An arginine juts from a strand of the ribonuclease P protein component of Burkholderiaceae, where acidic side chains of a 63-residue minibinder reach toward it. Around it lie exposed phenylalanines and loops rich in positive charge. The structures and binding effects described here all come from computer prediction, with no laboratory measurement behind them.

Target: MGLDPLRAQAAFPKAARLLKTDEFSSVFRLRPWRRSAHFVVYARPTGHEARLGLVIGKKFAPRATTRNLVRRIAREAFRVRRAEFGGWDILLRLHARFDKTAFPSAASPLLKALCRTEIEELLTKTAREIARRQSAPVHNGTAHD

Starting binder: QPPPEIEVDIIQLDDKKILVAVMVDGRGVEFYSADSLEEAERVARALAEKYGPDTEIDEAPVQ

A model of the two together, with the target as the first chain:
Amino acid sequence: MGLDPLRAQAAFPKAARLLKTDEFSSVFRLRPWRRSAHFVVYARPTGHEARLGLVIGKKFAPRATTRNLVRRIAREAFRVRRAEFGGWDILLRLHARFDKTAFPSAASPLLKALCRTEIEELLTKTAREIARRQSAPVHNGTAHD
Amino acid sequence: QPPPEIEVDIIQLDDKKILVAVMVDGRGVEFYSADSLEEAERVARALAEKYGPDTEIDEAPVQ
């Protein structure tokens, strides 16, 4: 018995990514959990290691530089907090265009800070909801509480 | 009264699979997989036609 060398080389980023079409669509069939000014988050219980799916479309981010910035921020925020989402698939979708007057550059420090703030807040709210569902009393304890 | 927001999303996944999704008010209601961008675009155009002239197509390139 030996380790699969491709699994060792494919490291954590691929294992943390939602990659299959049927799994992606299964998350999208659910109602969105939370929205921010520019993002919406979906979550689906799976029972396996947490994965992140991203939908960053050209309609709301026409510049590739902007799309890459958003993806990088989302993946890094998720990567460092991945344990908080264990047992769930998380999907983050861009749903509004960034104000061109406030963010004239495709990847300004202001845009980076905005995206980080919104994504971190959404991840925090999602993690709290997951924890609430996993901590919900099996027996609400009317006789014992 | 504004109609529901409908769009067709072409979502390119890292495994060379492409998902075409009809999104209604942010929820996916119809899904197709495609093996090429050309196929995905044909499916998306047919879906946009099915859902009406105001249905936009958005492309989310490789994640």
């Amino acid at each position: 018995m030996g380790l699969d060398p491709l699994r060792a080389q494919a490291a954590f980023p691929k294992a943390a990514r939602l990659l299959k079409t049927d799994e992606f669509s299964s998350v999208f069939r659910l109602r969105p959990w939370r929205r921010s000014a520019h993002f919406v988050v979906y979550a689906r219980p799976t029972g396996h290691e947490a994965r992140l799916g991203l939908v960053i479309g050209k309609k709301f981010a026409p510049r590739a530089t902007t799309r890459n910035l958003v993806r990088r921020i989302a993946r890094e925020a998720f990567r460092v907090r991945r344990a908080e989402f264990g047992g769930w698939d998380i999907l983050l979708r861009l749903h509004a265009r960034f104000d061109k007057t406030a963010f004239p550059s495709a990847a300004s420090p202001l845009l980076k800070a905005l995206c980080r703030t919104e994504i971190e807040e959404l991840l925090t709210k999602t993690a709290r909801e997951i924890a609430r569902r996993q901590s919900a009393p099996v027996h609400n304890g009317t006789a014992h509480d | 009264q504004p109609p529901p927001e409908i769009e067709v999303d072409i979502i390119q996944l890292d495994d060379k699979k492409i998902l075409v999704a009809v999104m209604v008010d942010g929820r996916g209601v119809e899904f197709y997989s495609a093996d090429s961008l050309e196929e995905a675009e044909r499916v998306a155009r047919a879906l946009a036609e099915k859902y009406g002239p105001d249905t936009e197509i958005d492309e989310a390139p490789v994640q």

That arginine is the target's R93. The binder faces it with four strands, which also cover the target's helical F24 and F28 and run alongside its G57 to K59 loop. Each step mutates the binder and compares the result with the reference, the best design so far.

## Step 1: G26D and Q63M

The binder's loop residue G26 hydrogen bonds through its backbone to the target's Y42, while terminal Q63 touches the target's L54 and bonds to R75. The double mutant ranks about level with the reference. D26 adds salt bridges to the target's R35 and R93, and M63 shifts to N68 and R71. The bridges may only repay the cost of taking charges out of water.

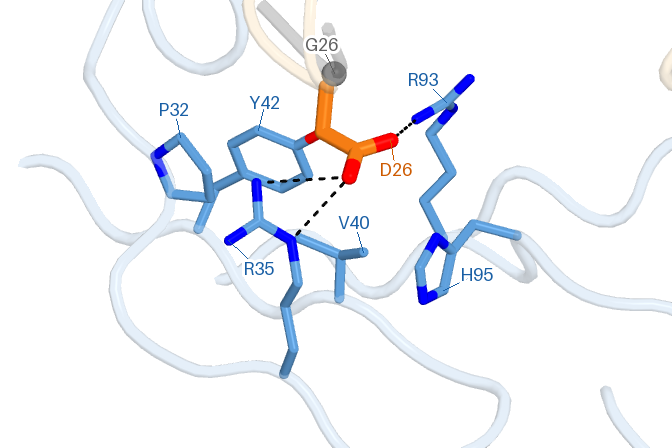
G26D near the target's R35, Y42 and R93, with the old side chain gray, the new one orange and target residues blue. These views use one predicted model apiece and draw its polar contacts as dashes; the description keeps to bonds found in a majority of the models.

## Step 2: G26H and Q63P

The same binder positions, facing the target's Y42 and its L54 and R75, now take histidine and proline. This brings a predicted gain, and both mutations enter the reference. H26 keeps the backbone bond, hydrogen bonds to the target's R35 and R93, and rests against V40 and H95. P63 lies against the target's R71 and R75. A polar ring plausibly suits this mixed patch, though neither mutation is tested alone.

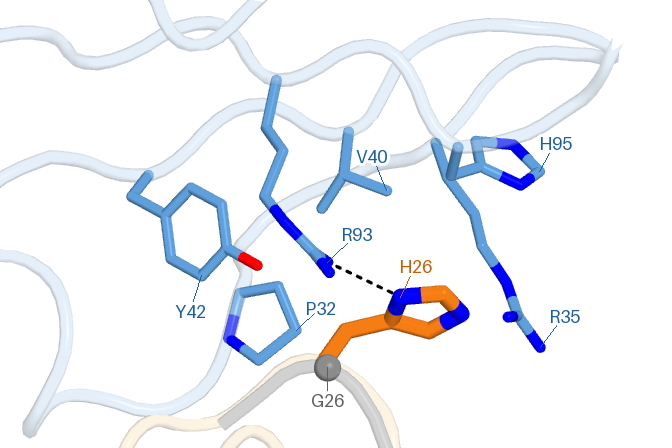
G26H among the target's R35, V40, Y42, R93 and H95.

## Step 3: E7I and D9S

On the binder's first strand, E7 forms salt bridges with the target's K59 and R93, and D9 with R93. Replacing both leaves the ranking essentially unchanged. I7 finds the target's F60, while S9 only grazes R93. New nonpolar contact may offset the missing bridges.

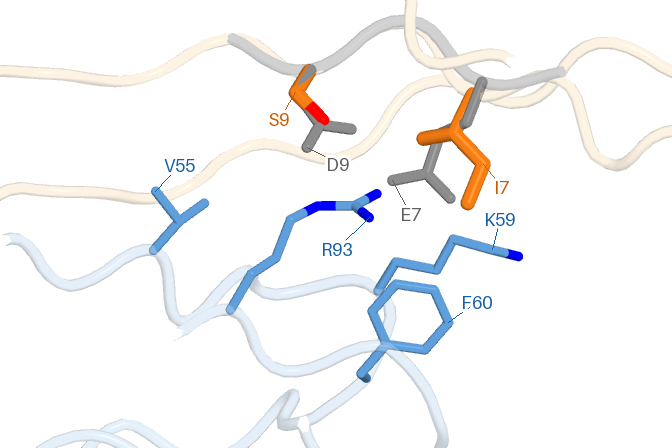
E7I and D9S beside the target's K59, F60 and R93.

## Step 4: I11L and D58N

The binder's I11 sits against the target's F28 and V55, and D58 on the fourth strand bonds to the backbone of the target's K58 and K59. No clear predicted gain or loss follows. L11 keeps its neighbors and adds the target's F24, while N58 preserves the backbone bonds, which apparently need no negative charge.

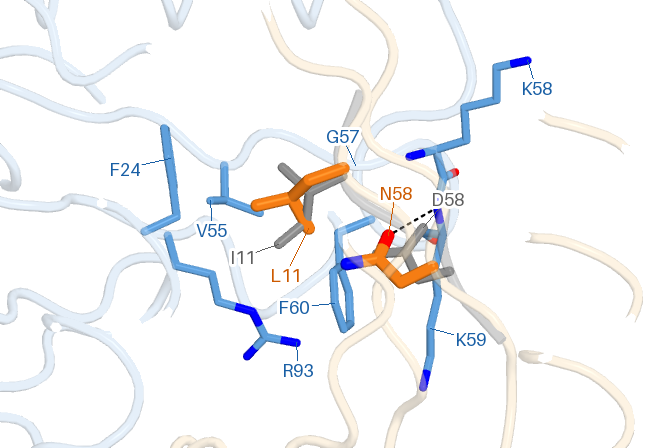
I11L and D58N with the target's F24, V55, K58 and K59.

## Step 5: R27M and E59F

R27, on the binder's third strand, bonds to the backbone of the target's R29 and lies along L30 and the like-charged R31. The binder's E59 has a backbone bond and a salt bridge to the target's K58. The variant ranks much as the reference does. M27 sheds both the charge and the bond but still touches the target's L30 and R31, and F59 retains the backbone pairing. Those surviving contacts may be the ones that count.

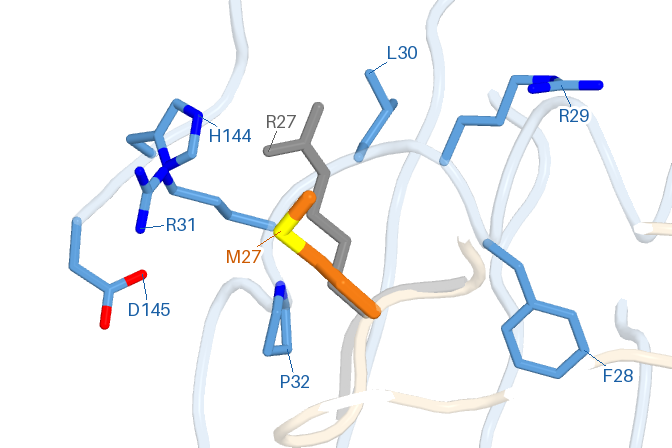
R27M alongside the target's R29, L30 and R31.

## Step 6: P63W

The binder ends with P63 against the target's R71 and R75. Tryptophan here makes no real difference to the ranking. It merely brushes the target's R71, suggesting that this terminal side chain contributes little.

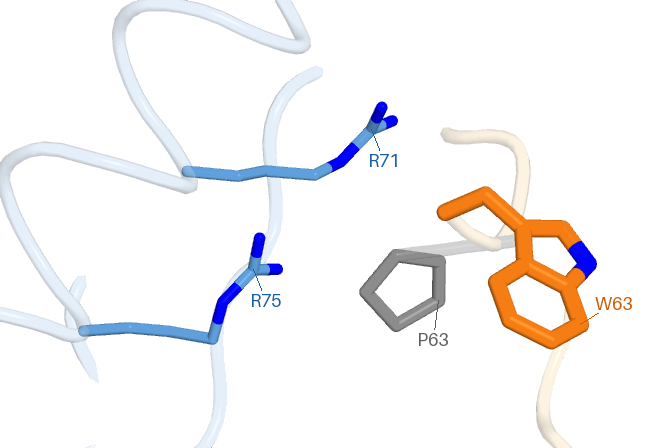
P63W near the target's R71 and R75.

## Step 7: L13R

L13, on the binder's first strand, nestles against the target's K20, T21 and F24. With arginine, the design ranks worse. R13 bonds to the backbone of the target's L18 and L19 and still meets F24, but loses K20 and T21. A positive charge is probably a poor trade for nonpolar contact on so basic a surface.

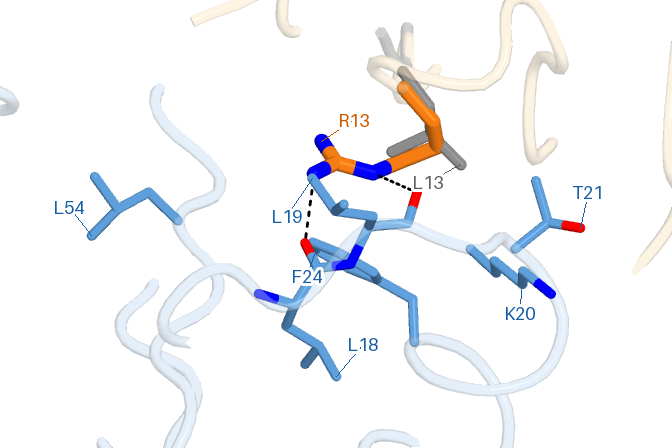
L13R by the target's L18, L19, K20, T21 and F24.

## Step 8: D9W

The binder's D9, which pairs with the target's R93, becomes tryptophan. The result is a predicted loss. W9 touches the target's V55, F60 and R93, but the binder's M23, H26 and R27 each give up contact. Since serine also removed the bridge without a net penalty, crowding by the large ring is the likelier cause.

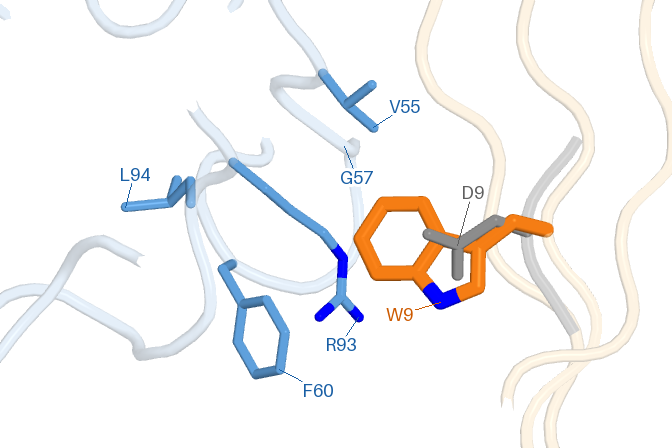
D9W among the target's V55, F60 and R93.

## Step 9: I11Y and G28D

The binder's I11 contacts the target's F28 and V55, and the binder's G28 pairs backbone to backbone with that same F28. This variant ranks far worse. Its placement on the target is too uncertain to read contacts from. Both mutations add bulk and polarity near the target's F28, so either could obstruct a close fit.

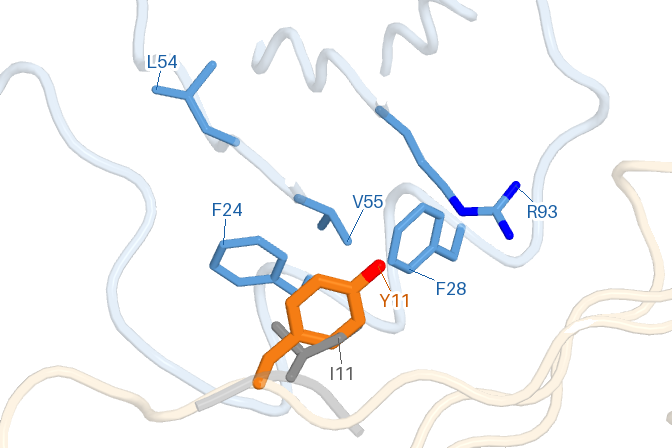
I11Y, laid onto the earlier design's pose, with the target's F24, F28 and V55.

## Step 10: R27E and E59Q

These mutations replace the binder's R27, lying along the target's R29 to R31, and E59, paired with the target's K58. A predicted loss follows. Q59 keeps the backbone bond without the salt bridge, while E27 only skims the target's loop despite its complementary charge. Phenylalanine at 59 also lacked the bridge, so weakened contact at 27 seems the better explanation.

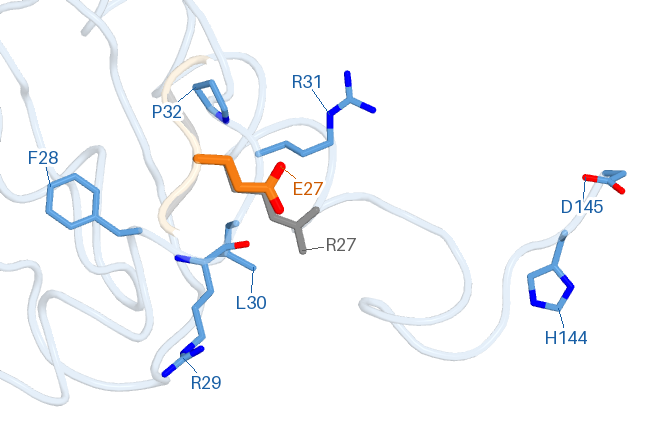
R27E facing the target's R29, L30 and R31.

## Step 11: L13F and R27Q

The binder's L13 touches the target's K20, T21 and F24, and R27 still sits close to the target's positive R31. The new pair ranks better and is carried forward. F13 keeps leucine's partners and extends to the target's L19, while Q27 holds arginine's contacts without the like charge. Broader nonpolar coverage, reduced repulsion or both could be responsible.

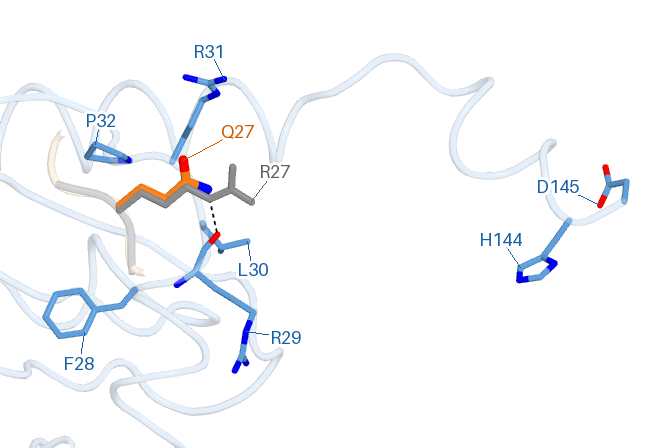
R27Q next to the target's R29, L30 and R31.

## Step 12: E7I

The binder's E7 now touches the target's F60 as well as bridging to K59 and R93. Mutated alone, it yields neither a predicted gain nor a loss. I7 retains only the F60 contact, so these bridges appear dispensable.

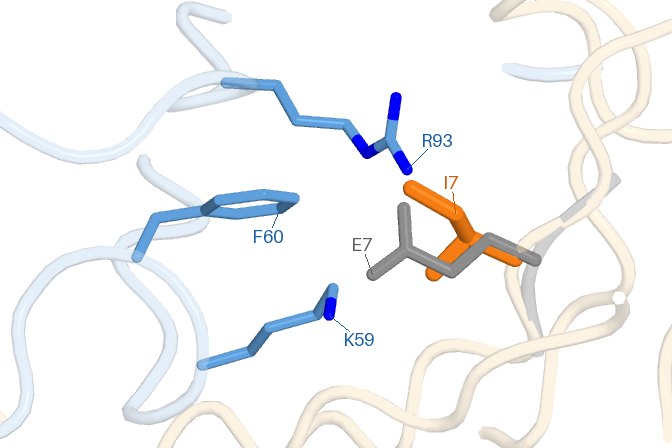
E7I near the target's K59, F60 and R93.

## Step 13: E5D and Q27R

The binder's loop residue E5 scarcely reaches the target's R35, while Q27 bonds to the backbone of the target's R29. The ranking stays about where it was. D5 has no lasting contact, and R27 keeps the backbone bond. That arginine can return so cheaply hints that F13 supplied much of the gain in step 11.

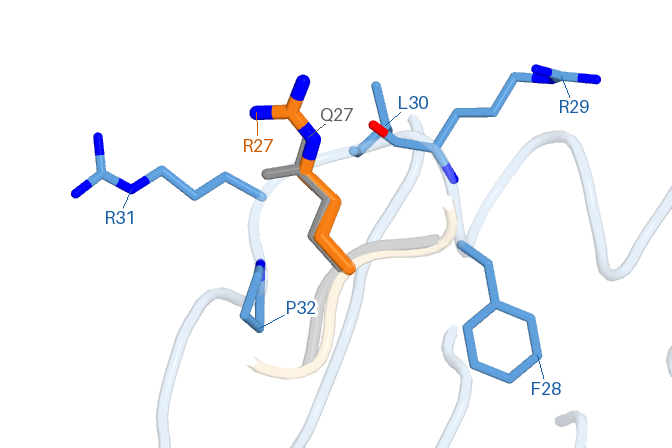
Q27R along the target's R29, L30 and R31.

## Step 14: K17H

K17, on the binder's second strand, makes only glancing contact with the target's T21. Histidine ranks about the same. Its contact is just as faint, as expected at the fringe of an interface.

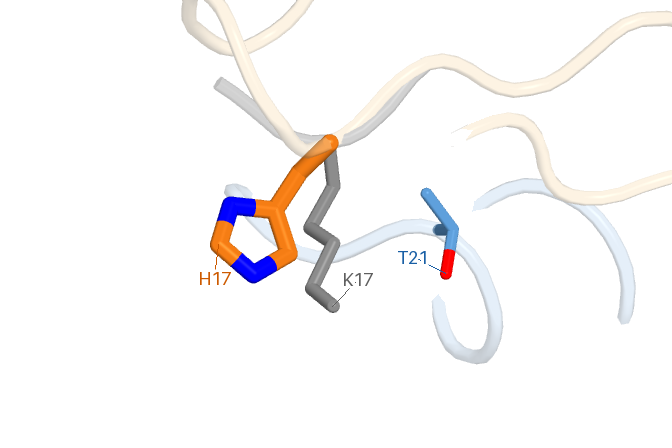
K17H near the target's T21.

## Step 15: I11V and D25E

The binder's I11 rests on the target's F28 and V55, and its loop residue D25 hardly meets the target's P32. Together the mutations give a predicted loss. E25 remains peripheral, while V11 touches the target's F24 and V55 but loses F28. Leucine kept that contact and was tolerated, so valine may simply be too short.

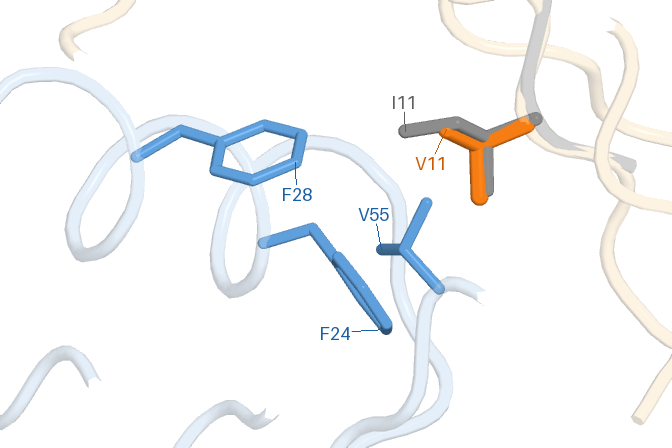
I11V with the target's F24, F28 and V55.

## Step 16: P61F

P61, on the binder's fourth strand, lies by the target's K58 and R67. Phenylalanine ranks better and joins the reference. F61 makes a backbone hydrogen bond to the target's R71, the binder's V62 settles against the target's F24, and the binder's E5 bridges to R35. The ring itself shows no steady contact, so removing proline's constraint may let the strand seat better.

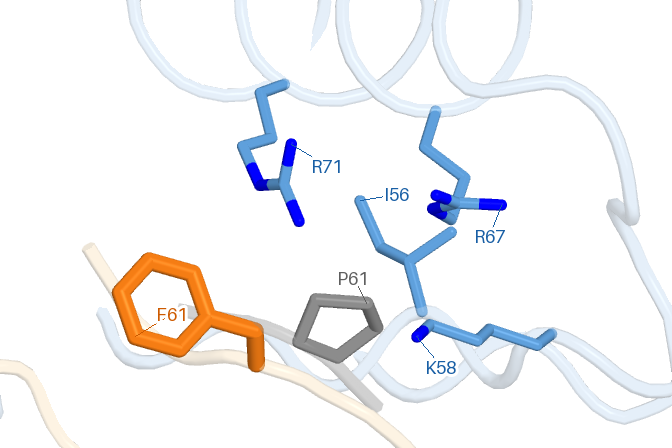
P61F near the target's I56, K58, R67 and R71.

## Step 17: A60G

The neighboring binder residue, A60, lightly touches the target's V55, I56 and G57. Trimming it to glycine causes a predicted loss. G60 no longer reaches the target's V55, but such faint contacts explain little. Glycine's flexibility may loosen the strand.

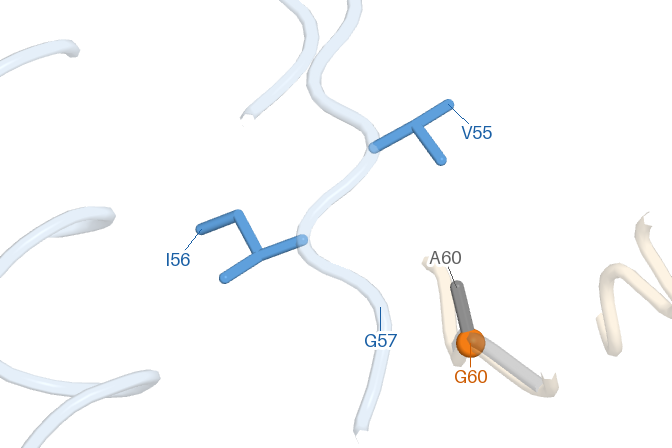
A60G beside the target's V55, I56 and G57.

## Step 18: E59R and V62I

The binder's E59 pairs with the backbone of the target's K58, and V62 leans on the target's F24. The double mutant roughly ties with the reference. Both contacts persist even with the charge at 59 reversed, which suggests that this position works mainly through its backbone.

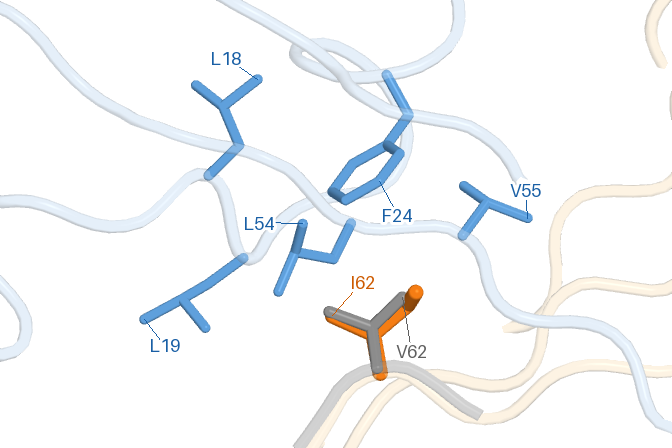
V62I with the target's L19, F24 and V55.

## Step 19: G28S and E56M

The binder's G28 shares a backbone bond with the target's F28, and E56 on the fourth strand forms a salt bridge with the target's K59. The predicted loss is large. S28 keeps the bond and presses its side chain against F28, while M56 swaps the bridge for contact with the target's K59 and F60. Both variants lacking G28 fare far worse, pointing to a tight spot, though the lost bridge could also matter.

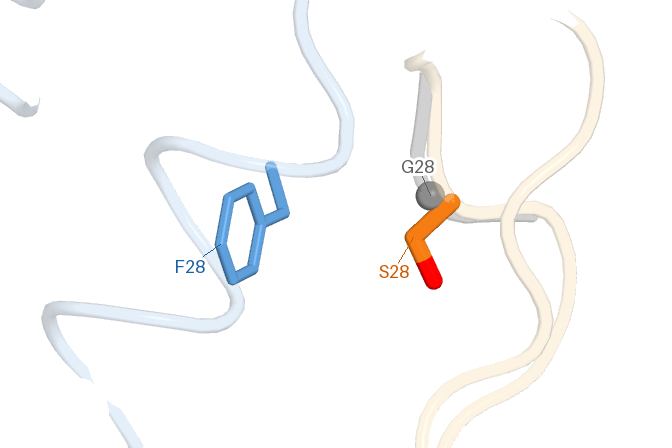
G28S against the target's F28.

## What this target wants

The best design is the reference from step 16, carrying L13F, G26H, R27Q, P61F and Q63P. It ranks far better than the start, and its interface is predicted with confidence.

Final binder: QPPPEIEVDIIQFDDKKILVAVMVDHQGVEFYSADSLEEAERVARALAEKYGPDTEIDEAFVP

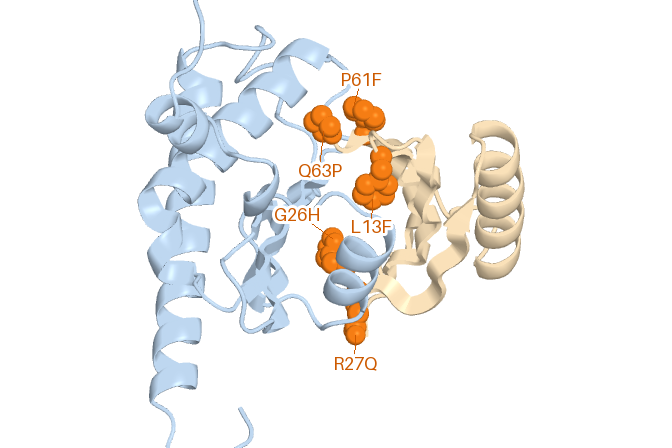
The final complex, with the target pale blue, the binder pale orange and side chains that differ from the start as orange spheres.

The predictions favor a nonpolar center over the target's F24, F28 and V55: isoleucine or leucine at binder position 11 and phenylalanine at 13, supported by the binder's unchanged L19, M23 and F31. They also favor backbone pairing on either side, from the binder's G28 to the target's F28 and from binder positions 58 and 59 to the target's K58 and K59. Along that fourth strand, alanine is preferred to glycine at 60, and phenylalanine to proline at 61.

At the rim, the favored design has histidine at binder position 26, meeting the target's R35 and R93, and a side chain at 27 that lies along the target's L30 and R31, as glutamine, arginine and methionine do. Although the target is rich in positive charge, extra acids bring no predicted gain, and the binder's salt bridges from 7, 9 and 59 look replaceable.

The predictions argue against arginine at binder position 13 and tryptophan at 9. With less certainty, because these came in pairs, they also discourage valine or tyrosine at 11, glutamate at 27, giving up E56, and placing any side chain at 28.